# Substitutions in a nanobody against 8-oxo-dGTP diphosphatase

The target was 8-oxo-dGTP diphosphatase from Planctomycetia.

Target sequence: MTPAEIAIAVVEHKGHFLVGERAAGAPLAGHREFPGGKVRSDESPALAAERECWEETGIRVRAQRELLVVEHDYPHGAVRLRFFKCQLASDDPPCAPFQWIERRQLATLRFPEANRAILNMLAADEHS

Starting nanobody, numbered sequentially along the chain: EVQLVESGGGLVQAGGSLRLSCVASGIISSNFAYAWYRQPPGNERDWVATISDSSTLLADSVKGRFTVSRDNAKNTLYLQMNSLEPEDTATYYCWDVNRNIWGQGTLVTVSS

Predicted structure:
Amino acid sequence: MTPAEIAIAVVEHKGHFLVGERAAGAPLAGHREFPGGKVRSDESPALAAERECWEETGIRVRAQRELLVVEHDYPHGAVRLRFFKCQLASDDPPCAPFQWIERRQLATLRFPEANRAILNMLAADEHS
Amino acid sequence: EVQLVESGGGLVQAGGSLRLSCVASGIISSNFAYAWYRQPPGNERDWVATISDSSTLLADSVKGRFTVSRDNAKNTLYLQMNSLEPEDTATYYCWDVNRNIWGQGTLVTVSS
Repeated sequence: MTPAEIAIAVVEHKGHFLVGERAAGAPLAGHREFPGGKVRSDESPALAAERECWEETGIRVRAQRELLVVEHDYPHGAVRLRFFKCQLASDDPPCAPFQWIERRQLATLRFPEANRAILNMLAADEHS
Repeated sequence: EVQLVESGGGLVQAGGSLRLSCVASGIISSNFAYAWYRQPPGNERDWVATISDSSTLLADSVKGRFTVSRDNAKNTLYLQMNSLEPEDTATYYCWDVNRNIWGQGTLVTVSS
């Protein structure tokens, strides 16, 4: 059995990233998150990132390329996290709790441990 | 000071093979993840492969042609590239995911 696949939309616009907050009552409540969710059996991970972004945030995007793929171990099993660079496809404002967060502010926010690698990458991009 | 140094790049004809090395100045930790990226001329840096203590992951574009490995005794990561195509032309970088350290890159040019 393969690990569950999670597709994550990393949406950057003018130096800001689309970031939300996990709801009260959810695991890791109060932690920040990128839009994303489980890949369905009949869709590509790229399409899942686009779909999840729209469903959760109201923002339409197009997935451009994979930024990072890692596996993360949870007590219930491993998941494969696929992070896609996404470009805005519309001017719609994001739905709460999602908002645009400046690149440098990402380091000040609390994210789940599974996001450490992507956050490291996004911080390094400031200097390349 | 921890550094990563890539080597093994060069000019190769399409269909050929190269093995890239990434030598760490410090000890490679079995608990850490390491990755290979490539940046084609005039383009953004693309993910190629991730290696951890439990798995290896490869981009769809290189599956079946590339493999990734490590030799902890030599503090070295490898990227074996077979059946090379002109679209594989890029500067290849290794990345220590946990320490957030990038190498300086090694150029691979694949001629038709």

None of these binders was made or assayed, and all structures and binding effects are computed predictions.

## W95F

In the starting design, which served as the first template, W95 in the binder's CDR3 rested against N120 and M121 on a target helix. The W95F mutant was predicted to engage the target far more strongly, and it became the template.

The smaller ring kept only the contact with target M121. Elsewhere, binder V97 reached target L68, and binder W47 shifted from target L68 to E66. Binder Y37 left target M121, and binder D46 lost its salt bridge to target R65. The substitution may have let the interface settle differently, but these contacts do not explain so large a gain.

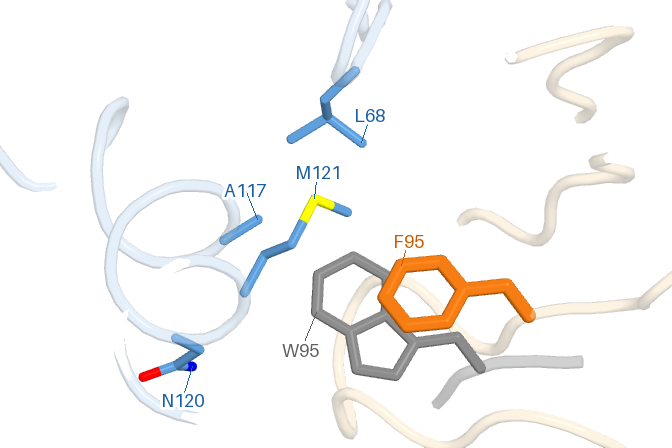
Binder W95F beside target L68, A117, N120 and M121, with the old side chain gray, the new one orange and target residues blue. Each close-up shows one of several predicted models, with close polar atoms joined by dashes; the description keeps to bonds found in a majority of the models.

## A33Q/L57F

Binder A33, in CDR1, had no lasting contact with the target, while L57, in CDR2, lay against target strand residues V69, V70, E71 and R80. With A33Q/L57F, predicted affinity increased relative to the template, and both substitutions were carried forward alongside F95.

Q33 touched target V70 and E71 and hydrogen-bonded to the E71 backbone, while F57 kept the leucine's partners. Binder S52 gained a hydrogen bond to target E71, and binder Y37 and T50 settled against target L67 and V69, respectively. The pair probably improved the fit along this strand, though neither substitution could be credited alone.

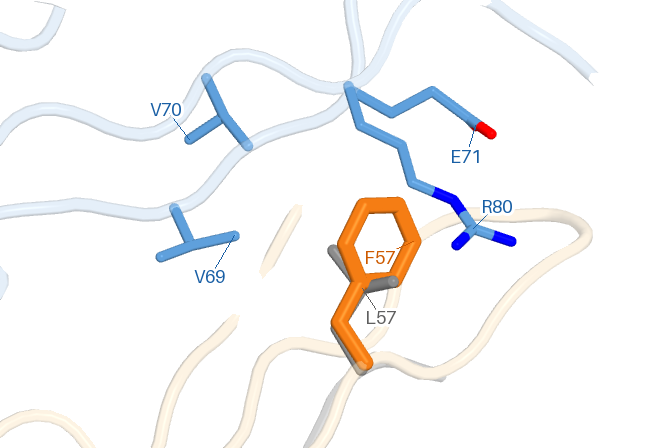
Binder L57F with target V69, V70, E71 and R80.

## V97Y

In the template, V97 of the binder's CDR3 sat against the hydrophobic target residues L68 and V70. With V97Y, the binder's modelled hold on the target loosened greatly, so valine stayed.

The tyrosine touched the same residues and added a hydrogen bond to the backbone of target V69. The contacts alone do not account for the loss, although a large ring with a polar tip may have been costly to fit where a compact valine had been.

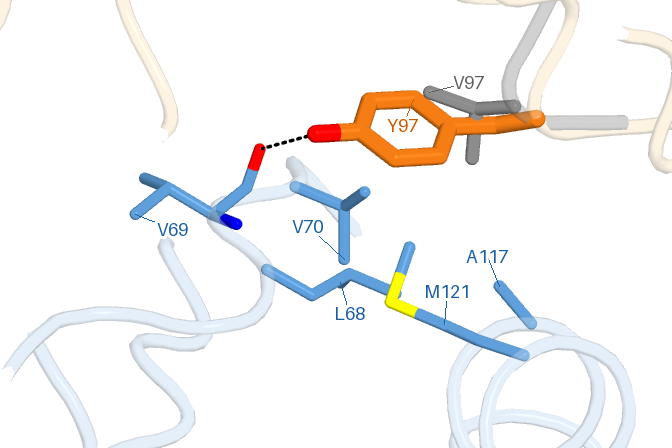
Binder V97Y among target L68, V69, V70, A117 and M121.

## F57E

This substitution put an acid in place of binder F57, whose ring covered target V69, V70, E71 and R80. The computed verdict was a severely impaired binder, and the template was kept.

The mutant could not be placed reliably on the target, so any reason is an inference from the template. A carboxylate here might have been repelled by target E71 or stripped of water beside the valines, despite the nearby positive charge of R80.

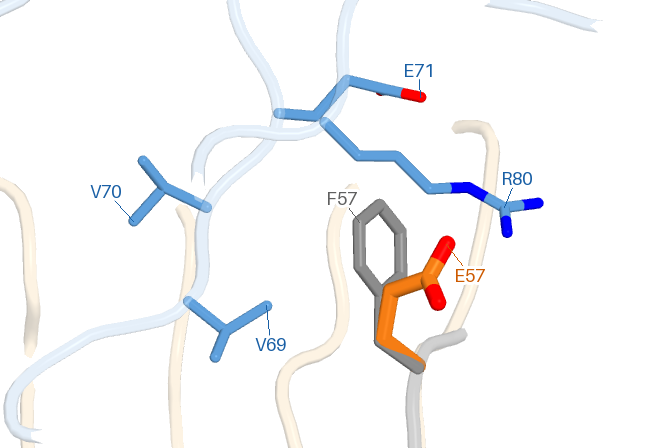
Binder F57E laid onto the template's pose, with target V69, V70, E71 and R80.

## D53Y

Binder D53, in CDR2, lay close to the like charge of target E71. Swapping in tyrosine left an about equally good binder in the predictions, and the template did not change.

Y53 removed that pairing of negative charges but found no stable partner on the target. The repulsion was probably mild, as it can be when water screens charges at the edge of an interface.

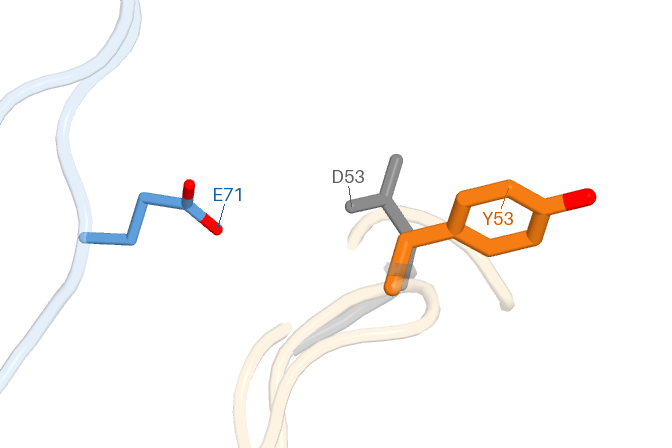
Binder D53Y near target E71.

## S55F/N100I

Binder S55, in CDR2, hydrogen-bonded to target E71, and binder N100, in CDR3, leaned on target N120 and bonded to its backbone. Carrying S55F/N100I, the modelled complex appeared less stable than the template's, and the pair was dropped.

F55 lay against target E71, and I100 against target R116, A117 and N120, but neither side chain could replace the hydrogen bonds. Binder S52 also lost its bond to target E71, binder T50 eased away from target V69, and binder Y37 moved its packing from target L67 to M121. The added nonpolar contact seemingly did not repay these losses, though either substitution could have been responsible.

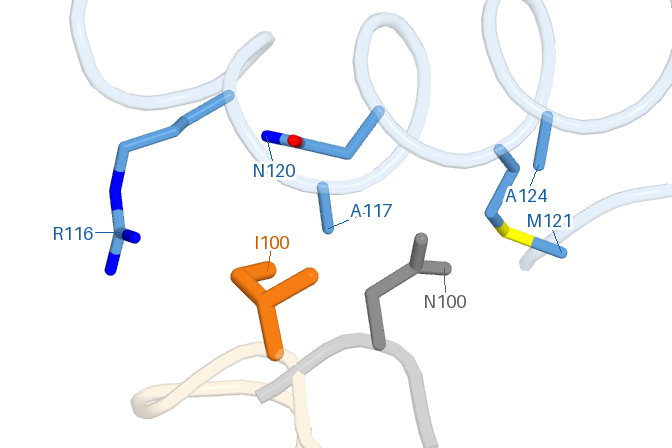
Binder N100I with target R116, A117, N120, M121 and A124.

## S55R

Here binder S55, a hydrogen-bond partner of target E71, was changed to arginine alone. The S55R mutant was predicted to engage the target about as strongly as the template did, and it was not adopted.

R55 formed a salt bridge with target E71, touched target P3 and hydrogen-bonded to the backbone of target M1. The cost of ordering and partly dehydrating a long, charged side chain may have cancelled what those contacts offered.

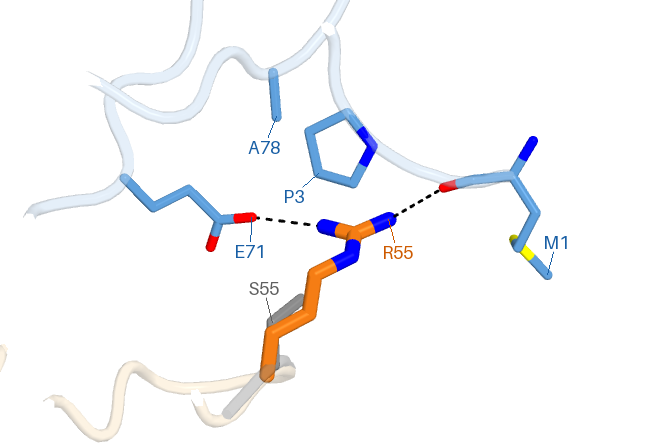
Binder S55R with target M1, P3, E71 and A78.

## S52R

Binder S52, another CDR2 serine, also hydrogen-bonded to target E71. With S52R, computed affinity roughly matched that of the template, which remained in place.

The arginine lay along target E71 and formed salt bridges with it and with target D73, while binder D53 no longer sat near E71. As at position 55, pairing opposite charges brought no clear advantage, perhaps because water already served these acidic groups well.

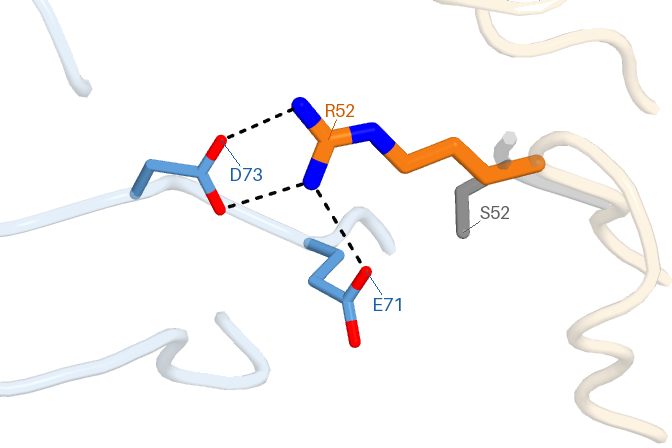
Binder S52R beside target E71 and D73.

## Q33N

This substitution shortened binder Q33, which touched target V70 and E71 and bonded to the E71 backbone. With Q33N, the predicted grip on the target loosened sharply, and glutamine was retained.

N33 preserved the backbone hydrogen bond and the V70 contact but no longer packed against E71, and binder Y37 lost its packing against target L67. Glutamine's extra methylene may have let its amide reach the backbone without disturbing the neighbouring fit.

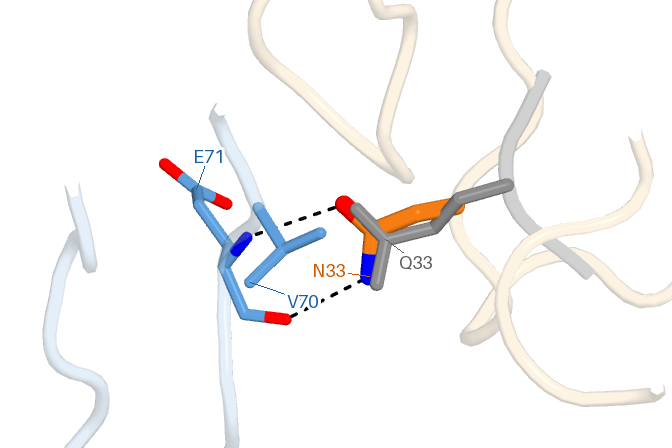
Binder Q33N with target V70 and E71.

## T50V/N100Q

Binder T50, in CDR2, and N100, in CDR3, touched target V69 and N120, respectively, and each hydrogen-bonded to its partner's backbone. The prediction judged T50V/N100Q a much poorer binder than the template, and neither substitution was kept.

V50 still touched target V69 but lacked the hydroxyl for the bond. Q100 lay against target N120 and M121 and bonded to the backbones of A117 and M121. Binder F57 reached target R82, while target E71 lost its packing with binder Q33, its bond to S52 and its proximity to D53. A disturbed fit along the strand was a plausible cause, but the two substitutions were not separated.

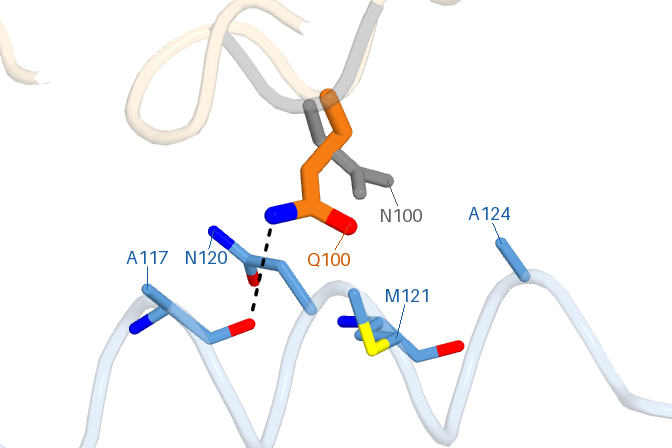
Binder N100Q with target A117, N120, M121 and A124.

## Q33F

An aromatic ring replaced binder Q33, which lay against target V70 and E71 and bonded to the latter's backbone. Swapping in Q33F left a far weaker predicted binder, so the template stood.

No dependable arrangement of the complex emerged. A phenylalanine side chain cannot make the amide's hydrogen bond, and its bulk may also have crowded the target strand.

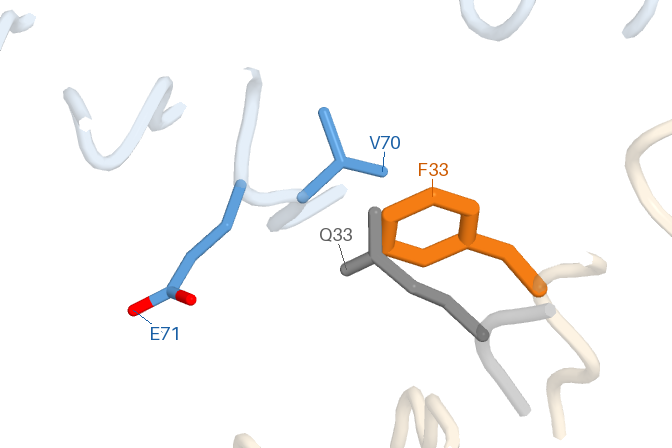
Binder Q33F beside target V70 and E71.

## Q33R/F95L

This mutant altered both binder Q33, at target V70 and E71, and binder F95, at target M121. Carrying Q33R/F95L, the computed complex appeared far less stable than the template's, and the pair was set aside.

Its binding geometry was too uncertain to assign contacts. Arginine may have been too long for the glutamine's site, or leucine may have covered the helix less well than a ring. The result could not distinguish these possibilities.

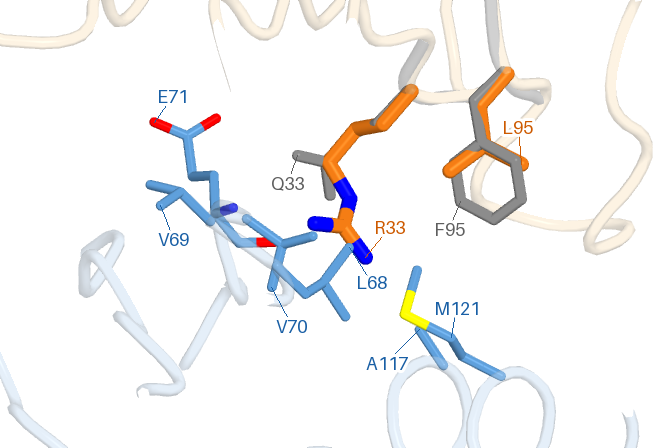
Binder Q33R/F95L laid onto the template's pose, with target L68, V69, V70, E71, A117 and M121.

## F57D

Aspartate replaced binder F57 over target V69, V70, E71 and R80. The F57D mutant was predicted to engage the target much less strongly than the template did, and it was discarded.

As with glutamate, the mutant had no trustworthy position on the target. Similar results from acids of different lengths suggested that negative charge, perhaps through its closeness to target E71, mattered more than reach.

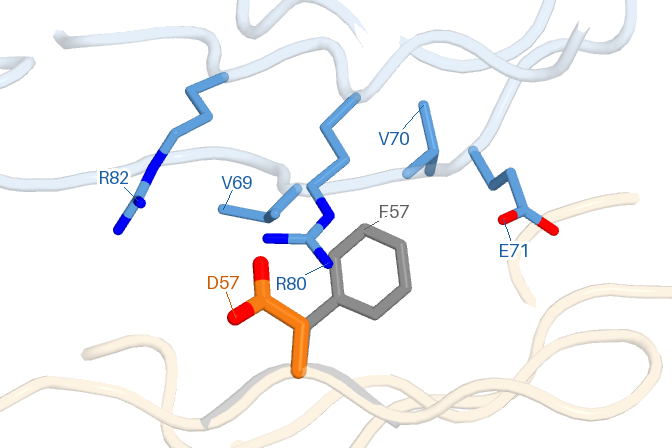
Binder F57D laid onto the template's pose, with target V69, V70, E71, R80 and R82.

## Q33E

Binder Q33, nestled against target V70 and E71 and bonded to the E71 backbone, was exchanged for an acid of nearly the same shape. With Q33E, predicted affinity fell steeply relative to the template, and glutamine again stayed.

The complex could not be modelled with confidence. Glutamate lacks the amide's hydrogen-bond donor and would bring negative charge near target E71. Taken with Q33N and Q33F, this suggested that the site depended on both glutamine's length and its neutral amide.

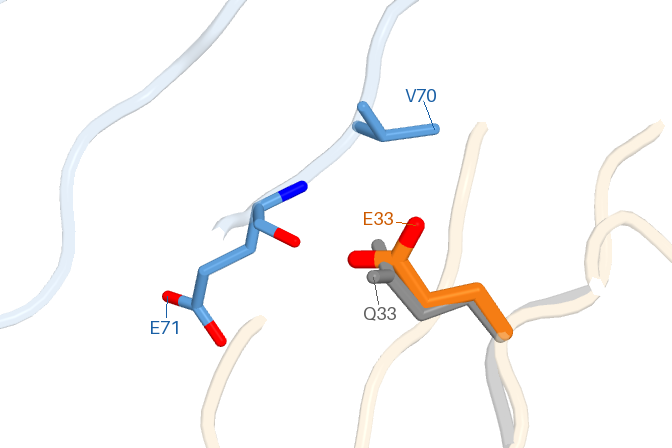
Binder Q33E next to target V70 and E71.

## F95W

Binder F95, which touched target M121, was returned to the original tryptophan, now in the company of Q33 and F57. With F95W, the binder's predicted hold tightened, and this mutant became the template.

W95 spread across target A117, N120 and M121. Binder Y37 shifted its packing from target L67 to M121, binder W47 reached target L67, and binder D46 regained its salt bridge with target R65. That arginine lost its packing with binder E44 and its hydrogen bond to the backbone of binder R45.

Broader coverage of the helix may have helped, but ring size alone could not be the reason, because phenylalanine had been strongly favored in the starting design. A33Q/L57F apparently changed which ring fitted best, which shows why an early choice is worth revisiting after other positions change.

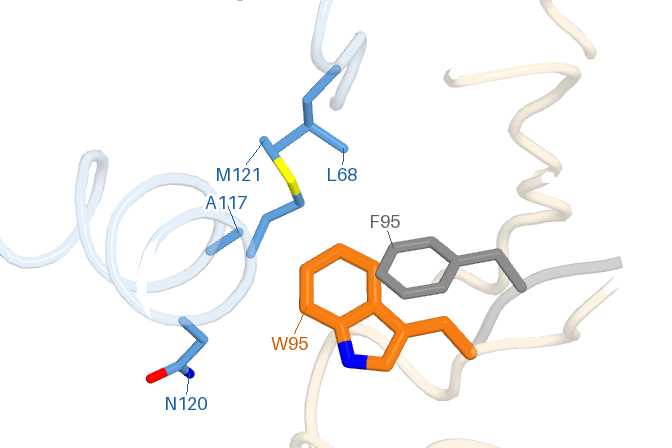
Binder F95W with target L68, A117, N120 and M121.

## F57N

In the new template, binder F57 rested on target V69, E71 and R80. The computed verdict on F57N was a roughly equivalent binder, and phenylalanine was kept.

N57 still touched target V69 and R80, and it hydrogen-bonded to target R80 and R82. Those bonds may have made up for the lost ring. The contrast with the similarly shaped aspartate supported charge as the earlier problem, although the two were tried on different templates.

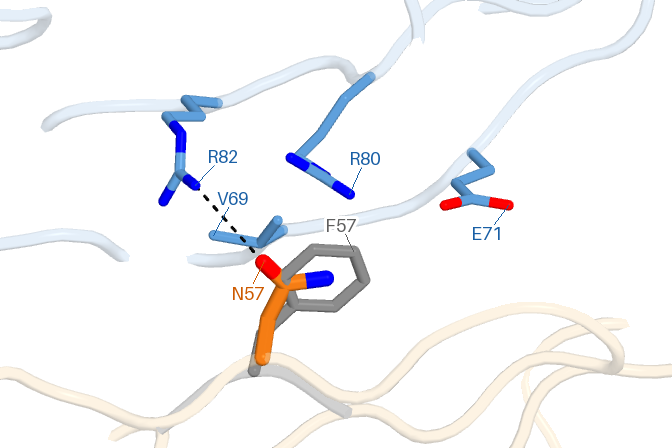
Binder F57N with target V69, E71, R80 and R82.

## W95L/N100E

Both substitutions lay in the binder's CDR3, where W95 covered target A117, N120 and M121, and N100 touched target N120. Swapping in W95L/N100E left a much weaker binder in the predictions, and the template was retained.

No reliable picture of the contacts was obtained. Losing the aromatic surface, adding a charge beside the helix, or both could have been responsible. Leucine at 95 had also appeared in Q33R/F95L, but it was never tried alone.

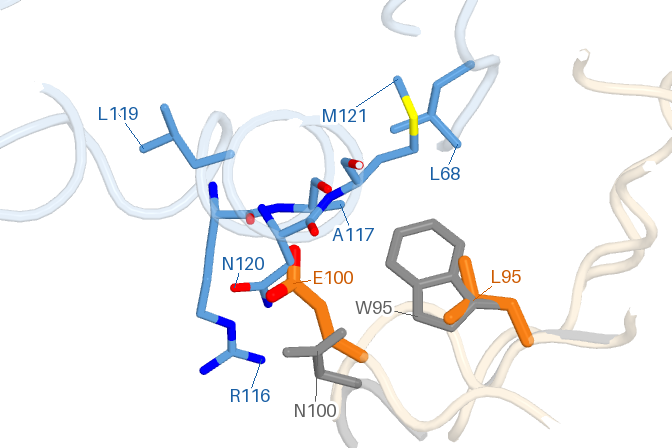
Binder W95L/N100E laid onto the template's pose, with target L68, R116, A117, L119, N120 and M121.

## The final design and what the predictions favor

The best design was the template established by F95W. It differed from the start only by A33Q/L57F and was predicted to bind far better, with a confidently modelled interface.

Final sequence: EVQLVESGGGLVQAGGSLRLSCVASGIISSNFQYAWYRQPPGNERDWVATISDSSTFLADSVKGRFTVSRDNAKNTLYLQMNSLEPEDTATYYCWDVNRNIWGQGTLVTVSS

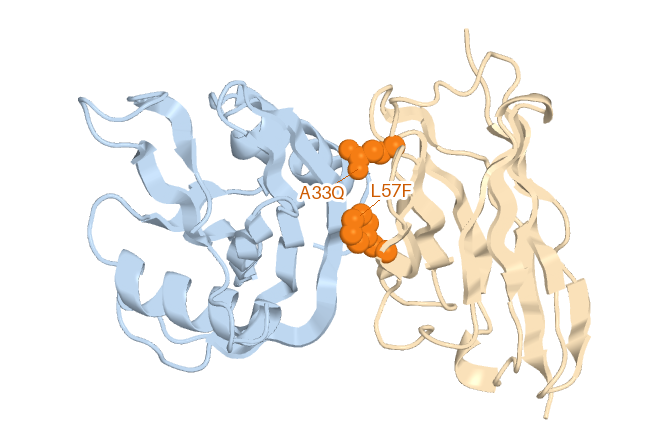
The whole final complex, with the target pale blue, the binder pale orange and the side chains changed by A33Q/L57F as orange spheres.

The predictions favor a binder that follows the target strand from R65 to E71, combining close packing with hydrogen bonds to its backbone. Binder Y37, T50 and Q33 bonded to the backbone at target L67, V69 and E71, respectively. Binder W47 covered target E66 through V69, and binder E44 and D46 paired with target R65, although these framework residues were never varied. At position 33, glutamine was strongly preferred to a shorter amide, an acid or an aromatic ring.

Against the target helix, the predictions favor an aromatic residue at binder position 95, with tryptophan preferred once Q33 and F57 are present. They also favor compact valine over tyrosine at 97, and an uncharged side chain at 57, where phenylalanine and asparagine served about equally. Serines at 52 and 55 were enough for target E71, and neither arginine there nor tyrosine at 53 added a clear benefit.

The clearest things to avoid are acids at binder positions 33 and 57 and a bulky tyrosine at 97. Keeping T50 and N100 and avoiding leucine at 95 also agrees with the predictions, though that evidence came only from double mutants.